Designing a minibinder against a bacterial VOC domain-containing protein

Target sequence: MKQSIIHIALVVRDYDEAIDFYVNKLHFELIEDTYQPDQDKRWVVVSPPGSNGVALLLARASNEEQQQVVGNQTAGRVFLFLSTDDFWRDYERMVKDGIHFVREPKEQDYGTVAVFEDLYGNLWDLLQLHPDHPMAGR

Starting binder: NKEEAEEILEELREIRQRVNKVFSEIRKSIYKLIEEVKESGLSGKEKKALIAALADMHDAHLSTYRSKMAIINELEERVRRQ

A model of the two together, with the target as the first chain:
Amino acid sequence: MKQSIIHIALVVRDYDEAIDFYVNKLHFELIEDTYQPDQDKRWVVVSPPGSNGVALLLARASNEEQQQVVGNQTAGRVFLFLSTDDFWRDYERMVKDGIHFVREPKEQDYGTVAVFEDLYGNLWDLLQLHPDHPMAGR
Amino acid sequence: NKEEAEEILEELREIRQRVNKVFSEIRKSIYKLIEEVKESGLSGKEKKALIAALADMHDAHLSTYRSKMAIINELEERVRRQ
């Protein structure tokens, strides 16, 4: 049996402001942006650079209940974990590009980690795992 | 040398920013025009045809944009290896 997660939905207020943040600030790749006339929505997929794994599907909030979830995907916990092959290269670039790090870089037993916010306040770990970690290379 | 590599990387960053800005502006213009067609007094057949053509224009624009970004990424990688 073979299964995988291919997309994680992120609730956004607006497609274009979210594309501009994830692509221009985080250097994610815009994989797809297709207008779907029957549903009057866009199918928007962004992916971390160099990734062949999970991508984000940007899902526009379409009612008040969904609007209230924007920026609160996981109730103030870290939403997603962005693995990098060179922590200080990516951290320094992200700071230069205006990414807000709510927690400064810290060495842990498992690797180097810092916490940043996306445009809505969703929290992300930026992390580089030690090479002997079970999840390294994923 | 290291100082020259850093200057090249900064120039590539500036090119990336310009490519992203132009792509964003044209993307937003295409979607704005799709919305204007939807709200127009044109027939349903005319609306469908125009929206399809505008979507084709955006697909071509996205394809070109992705090619430029792939080249910029490769250039940055090569410079960092030096």
């Amino acid at each position: 049996m073979k299964q995988s997660i291919i997309h994680i939905a992120l609730v956004v207020r607006d497609y274009d402001e979210a594309i501009d943040f994830y692509v221009n600030k985080l250097h994610f790749e815009l994989i797809e942006d297709t207008y779907q006339p029957d549903q009057d929505k866009r199918w928007v997929v962004v992916s971390p650079p160099g990734s062949n794994g999970v991508a984000l599907l940007l899902a526009r909030a379409s009612n008040e209940e969904q609007q209230q979830v924007v920026g609160n995907q996981t109730a103030g916990r870290v939403f997603l974990f962005l693995s990098t092959d060179d922590f200080w290269r990516d951290y320094e670039r992200m700071v230069k590009d205006g990414i807000h790090f709510v927690r400064e870089p810290k060495e842990q037993d498992y690797g180097t980690v810092a916490v940043f916010e996306d445009l809505y306040g969703n929290l992300w770990d930026l992390l580089q795992l030690h090479p002997d970690h079970p999840m390294a290379g994923r | 040398n290291k100082e020259e590599a850093e200057e090249i990387l900064e120039e590539l960053r500036e090119i990336r920013q310009r490519v992203n800005k132009v792509f964003s502006e044209i993307r937003k213009s295409i979607y704005k025009l799709i919305e204007e067609v939807k709200e127009s007094g044109l027939s349903g057949k005319e609306k469908k045809a125009l929206i399809a053509a505008l979507a084709d224009m955006h697909d071509a624009h996205l394809s070109t944009y992705r090619s430029k970004m792939a080249i910029i990424n490769e250039l940055e990688e090569r410079v960092r290896r030096q």

All structures and outcomes here are computed predictions, and none has been checked by experiment.

Problem. A candidate changes the binder's E to N at position 10, R to K at 13, R to Q at 66 and N to L at 73. E10 and R13 form salt bridges with target K96 and D97, R66 hydrogen-bonds to the backbone of target L30 and I31, and N73 grazes target E29. How does it compare with the incumbent, the best design so far?

Solution. It ranks about level, so the starting binder stays. K13 and Q66 preserve the D97 bridge and backbone bonds, while the lost K96 bridge seems to matter little.

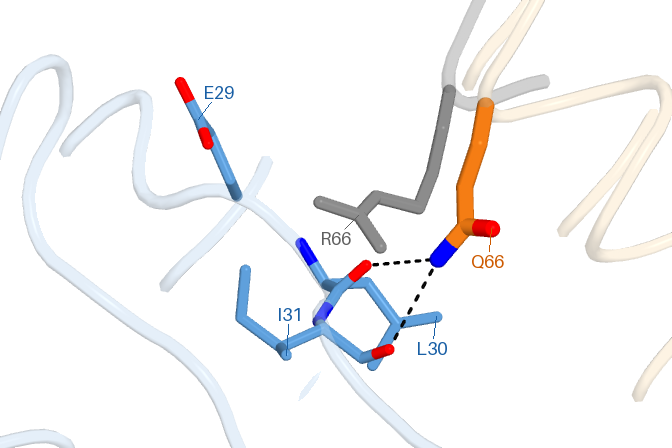
R to Q at position 66 beside target E29, L30 and I31, with the old side chain gray, the new one orange and target residues blue. These views use one predicted model apiece and draw its polar contacts as dashes; some don't hold up in repeat predictions, and the text doesn't count them.

Problem. Take R to E at position 13, F to V at 23 and S to K at 24, all in the first helix. These contact target D97, L30 and D20, respectively. What follows?

Solution. The candidate ranks far lower and cannot be placed reliably on the target. Charge reversal near D97 and a smaller hydrophobic group at 23 are possible causes.

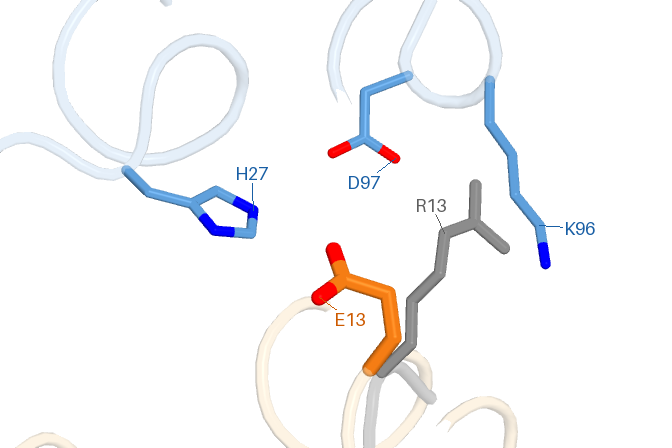
R to E at position 13, overlaid on the earlier pose, with target H27, K96 and D97.

Problem. Consider R to K at position 16, S to D at 24, M to I at 69 and R to A at 81. R16 rests against target H27, S24 hydrogen-bonds to target D20, and the others lack stable contacts. Help or harm?

Solution. These mutations are expected to hurt badly. K16 loses H27, and D24 puts a negative charge beside target D20, probably trading a hydrogen bond for repulsion.

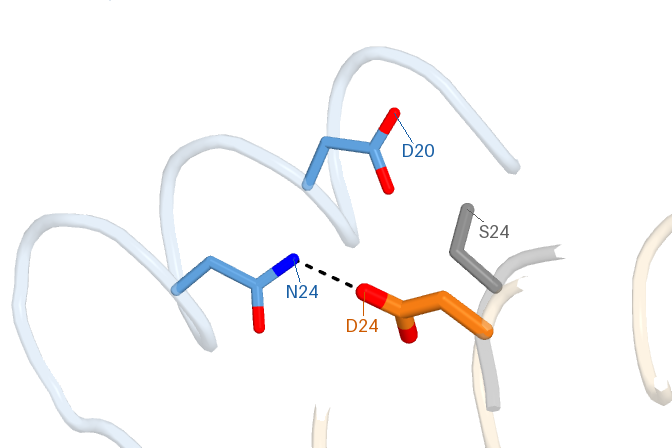
S to D at position 24, with target D20 and N24.

Problem. Try A to K at position 5, R to F at 13, Q to S at 17 and M to I at 69. R13 bridges to target D97 but crowds the similarly charged target K96. Q17 brushes D97, while A5 and M69 hold no lasting contact. How does this rank?

Solution. It ranks higher and becomes the incumbent, carrying all four mutations forward. F13 lies against target H27 and R93, I69 meets target E29, and binder E10 switches its salt bridge to R93. An aromatic ring plausibly suits those flat side chains, though no mutation is tested alone.

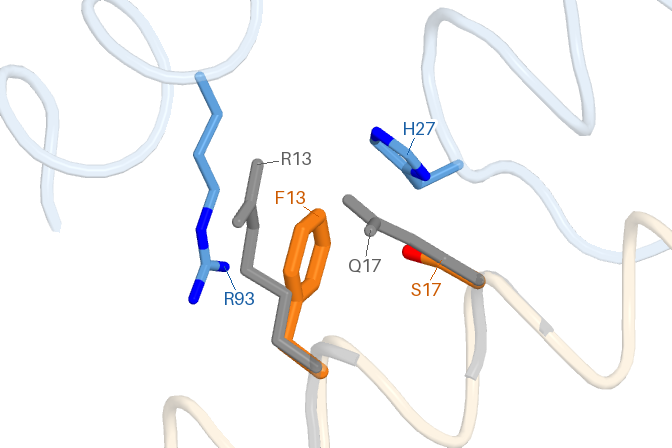
R to F at position 13 and Q to S at 17, the old binder overlaid on the new pose, with target H27 and R93.

Problem. Binder E10 and K38 pair with target R93 and D40, and I34 touches target Y35. What about E to T at position 10, I to V at 34 and K to V at 38?

Solution. The result is a poorer predicted binder. V34 still reaches Y35, so the likelier cost is the salt bridges, which uncharged side chains cannot form.

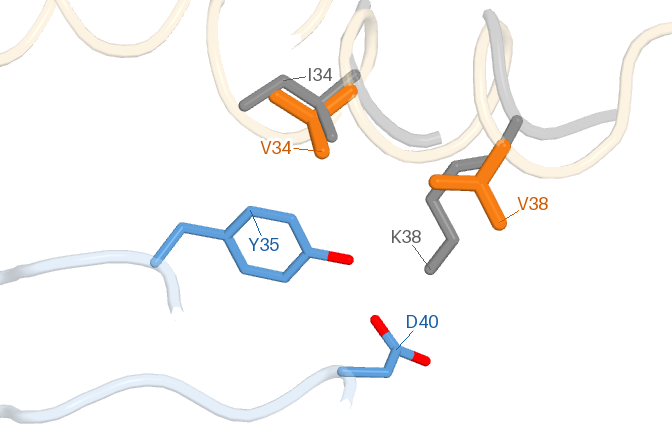
I to V at position 34 and K to V at 38, with target Y35 and D40.

Problem. A candidate has I to E at position 15, L to F at 62 and L to A at 75. Only L62, in the second helix, contacts the target, at L30 and E32. What is the effect?

Solution. The set is predicted to boost binding, and all three mutations enter the incumbent. F62 also reaches target I31, and binder R66 settles against target E29. The broader ring may cover this strand better, although the other mutations could contribute.

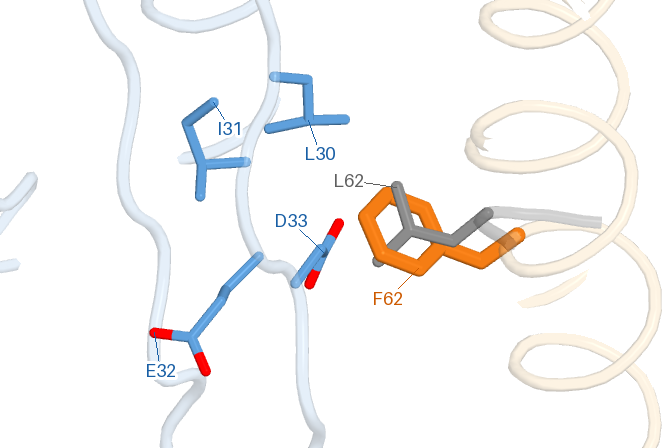
L to F at position 62, with target L30 through D33.

Problem. Binder N20 touches target V23, I51 touches target Y35, and F62 covers target L30 to E32. How do N to H at position 20, I to V at 51 and F to Y at 62 fare?

Solution. They rank much lower. H20 and V51 keep their partners, while Y62 hydrogen-bonds to the strand's backbone but packs only against L30. Those bonds may not repay burying a hydroxyl group.

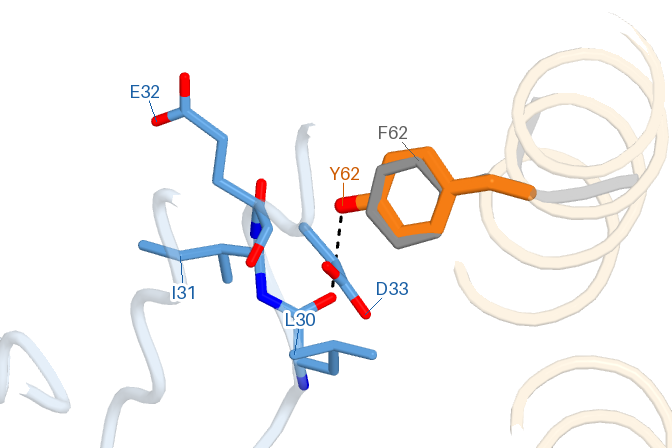
F to Y at position 62, with target L30 through D33.

Problem. Take E to Q at position 10, F to Y at 13, K to E at 28 and R to I at 80. E10 and F13 engage target R93, F13 also target H27, and K28 target D16 and D20. R80 has no steady partner. Better or worse?

Solution. This is expected to hurt. Y13 adds a hydrogen bond to H27, but Q10 reduces a salt bridge to a hydrogen bond, and E28 is probably repelled by the aspartates.

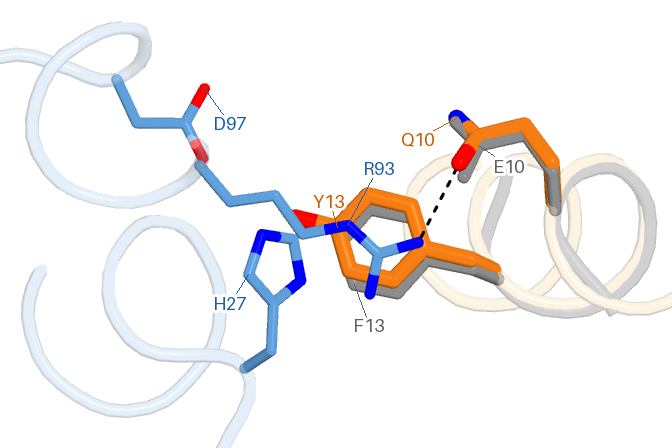
F to Y at position 13 and E to Q at 10, with target H27, R93 and D97.

Problem. Consider S to P at position 17, F to H at 23, H to Q at 58 and F to L at 62. S17 skims target H27, F23 and F62 share target L30, and H58 leans on target D33. What happens?

Solution. The candidate ranks lower. H23 loses L30, Q58 hardly reaches D33, and L62 gives up target I31. Thinner packing is a likely cause, and proline may also strain the first helix.

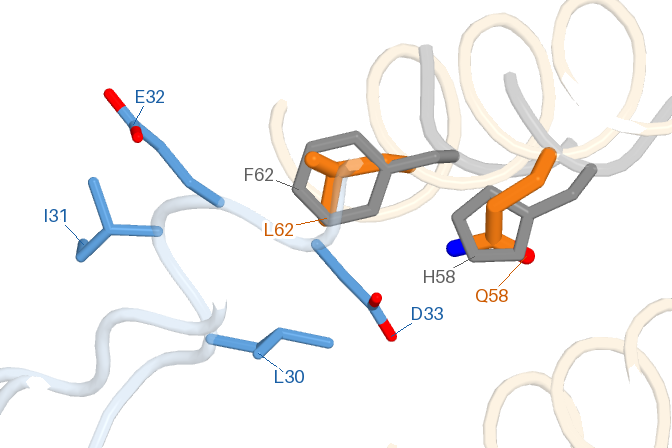
F to L at position 62 and H to Q at 58, with target L30 through D33.

Problem. Try K to E at position 21, Y to V at 31 and D to F at 59. Y31 hydrogen-bonds to target D33 and nestles against target Y35 and R42, whereas K21 and D59 only graze the target. What is predicted?

Solution. Binding is predicted to diminish. V31 just brushes target D16 and R42, apparently too short to replace the ring and its hydroxyl.

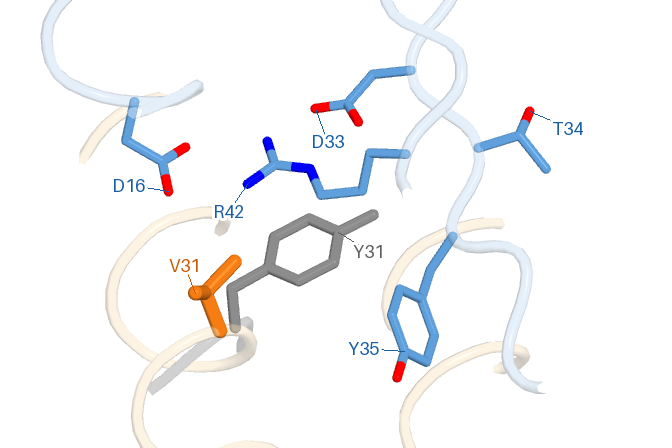
Y to V at position 31, with target D16, D33, T34, Y35 and R42.

Problem. A candidate carries F to V at position 13, K to R at 21, F to W at 62 and I to F at 69. F13 sits against target H27 and R93, K21 skims target N24, F62 spans target L30 to E32, and I69 meets target E29. Where does it rank?

Solution. It ranks far below the incumbent. V13 nearly leaves the target, and binder E10 loses its R93 bridge. W62 and F69 keep their partners, but their bulk may displace binder R66, which stops packing against target E29 and I31.

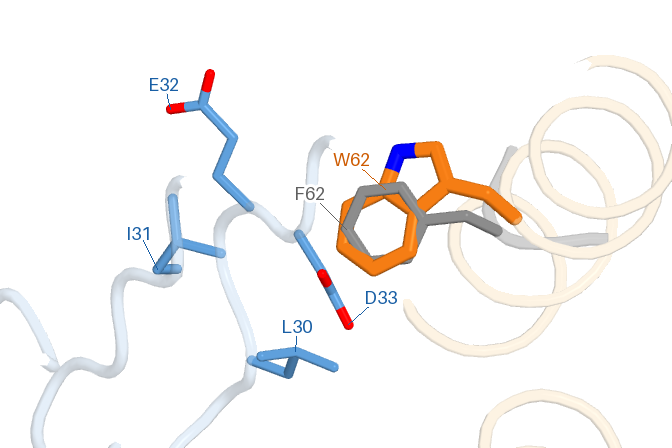
F to W at position 62, with target L30 through D33.

Problem. Binder K28 bridges to target D20, I51 touches target Y35, and R80 lacks a partner. What comes of K to D at position 28, I to T at 51 and R to L at 80?

Solution. A much poorer predicted binder results. T51 loses Y35, and D28 faces target D16 and D20, suggesting the same repulsion as with E28.

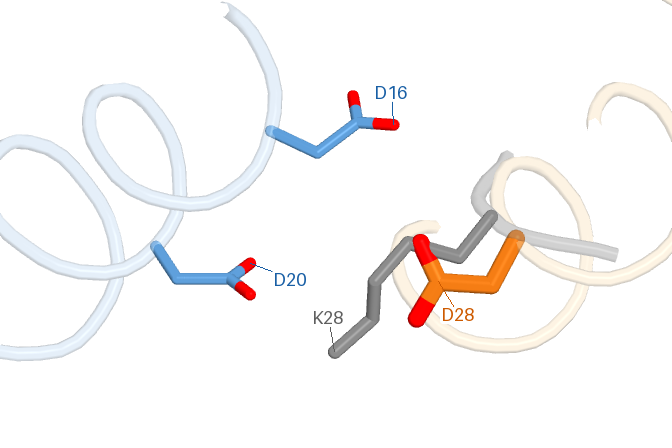
K to D at position 28, with target D16 and D20.

Problem. Take F to A at position 23, R to S at 27, F to Y at 62 and I to T at 69. R27 forms salt bridges with target D16 and D20, while the others pack along target E29 to E32. How does this compare?

Solution. It is expected to hurt greatly. S27 loses the bridges, A23 loses target L30, and T69 scarcely meets E29. Backbone hydrogen bonds from Y62 apparently cannot compensate.

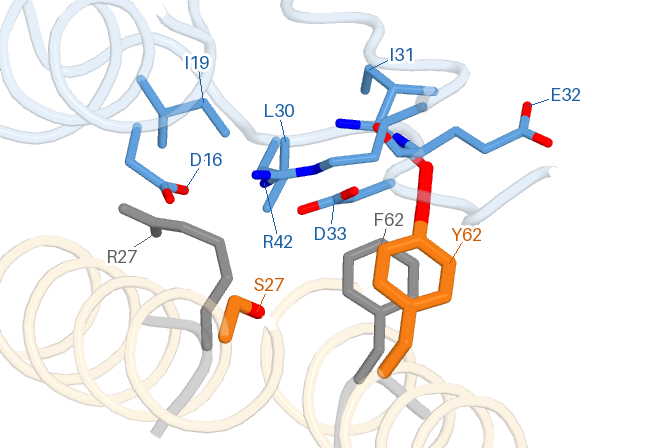
F to Y at position 62 and R to S at 27, with target D16, I19, L30 through D33 and R42.

Problem. Consider Y to R at position 31, I to W at 34, D to R at 59 and F to Y at 62. Y31 and I34 share target Y35, D59 grazes target D33, and F62 covers target L30 to E32. What is the outcome?

Solution. The candidate ranks far lower. W34 keeps Y35 and Y62 again bonds to the backbone, but R31 turns to target D16, and binder K28 loses D16 and D20. The neighboring positive charges may compete.

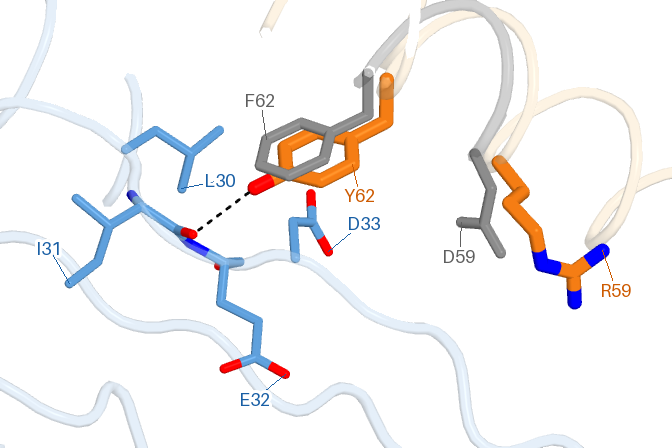
F to Y at position 62 and D to R at 59, with target L30 through D33.

Problem. Try Y to K at position 31, I to W at 34, Y to V at 65 and R to M at 66. Y31 and I34 touch target Y35, Y65 touches target L30, and R66 grips target E29 to I31. What changes?

Solution. Predicted binding diminishes sharply. K31 bridges to target D14 and D16, while binder K28 again loses its contacts. V65 and M66 largely release the strand, so losses in both helices probably add up.

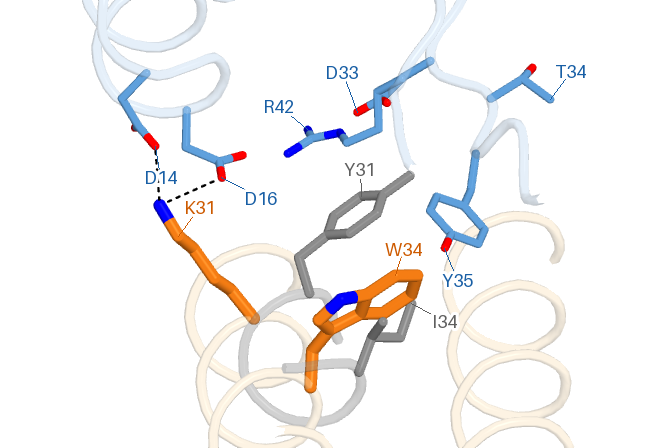
Y to K at position 31 and I to W at 34, with target D14, D16, D33, T34, Y35 and R42.

Problem. Binder S24 hydrogen-bonds to target N24, F62 spans target L30 to E32, and R66 bridges to target E29. How do S to Y at position 24, F to A at 62 and R to F at 66 rank?

Solution. They rank much lower. A62 loses contact, and F66 packs against target L30 and I31 without arginine's polar bonds. Y24 lies against target D16 and D20, perhaps explaining why binder R27 and K28 lose their D20 bridges.

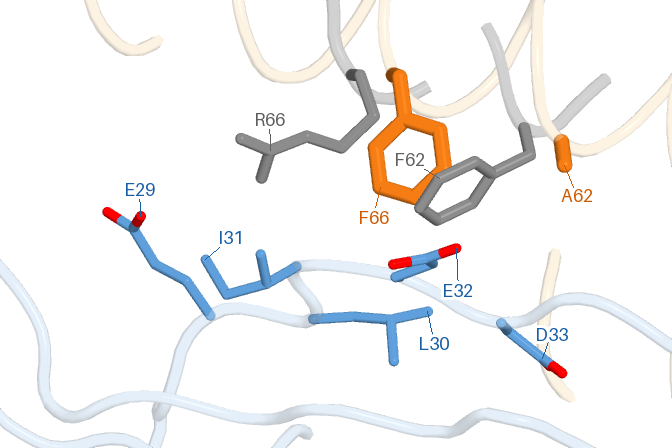
R to F at position 66 and F to A at 62, with target E29 through D33.

The best design is the incumbent from the sixth candidate, which ranks far above the start: NKEEKEEILEELFEERSRVNKVFSEIRKSIYKLIEEVKESGLSGKEKKALIAALADMHDAHFSTYRSKIAIINEAEERVRRQ

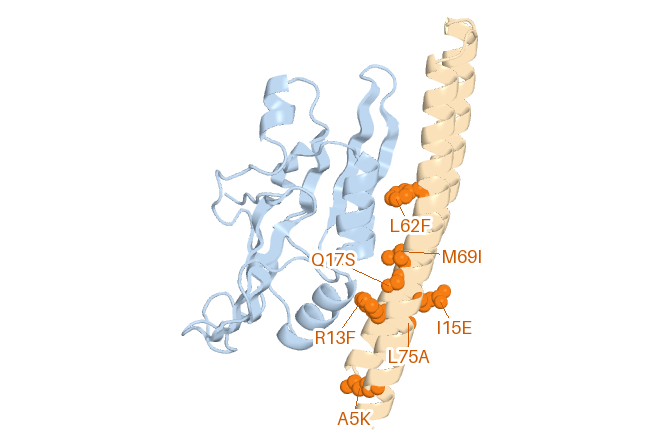
The final complex, with the target pale blue, the binder pale orange and side chains that differ from the start as orange spheres.

Because the mutations come in groups, preferences at single positions are inferences. On the binder's first helix, the predictions favor positive R27 and K28 facing target D16 and D20, a small neutral residue at 24, and Y31 against target D33, Y35 and R42. They also favor F13 at target H27 and R93, with E10 and K38 supplying salt bridges to target R93 and D40.

Along the target's strand, they favor binder F23, F62 and Y65 around target L30, binder R66 and I69 at target E29, and isoleucines at 34 and 51 against target Y35. They disfavor acidic residues at 24 or 28, bulk at 24, valine or a positive charge at 31, and shrinking the hydrophobic contacts. At 62, phenylalanine appears to fit best, since every candidate that replaces it with something smaller, larger or more polar ranks lower.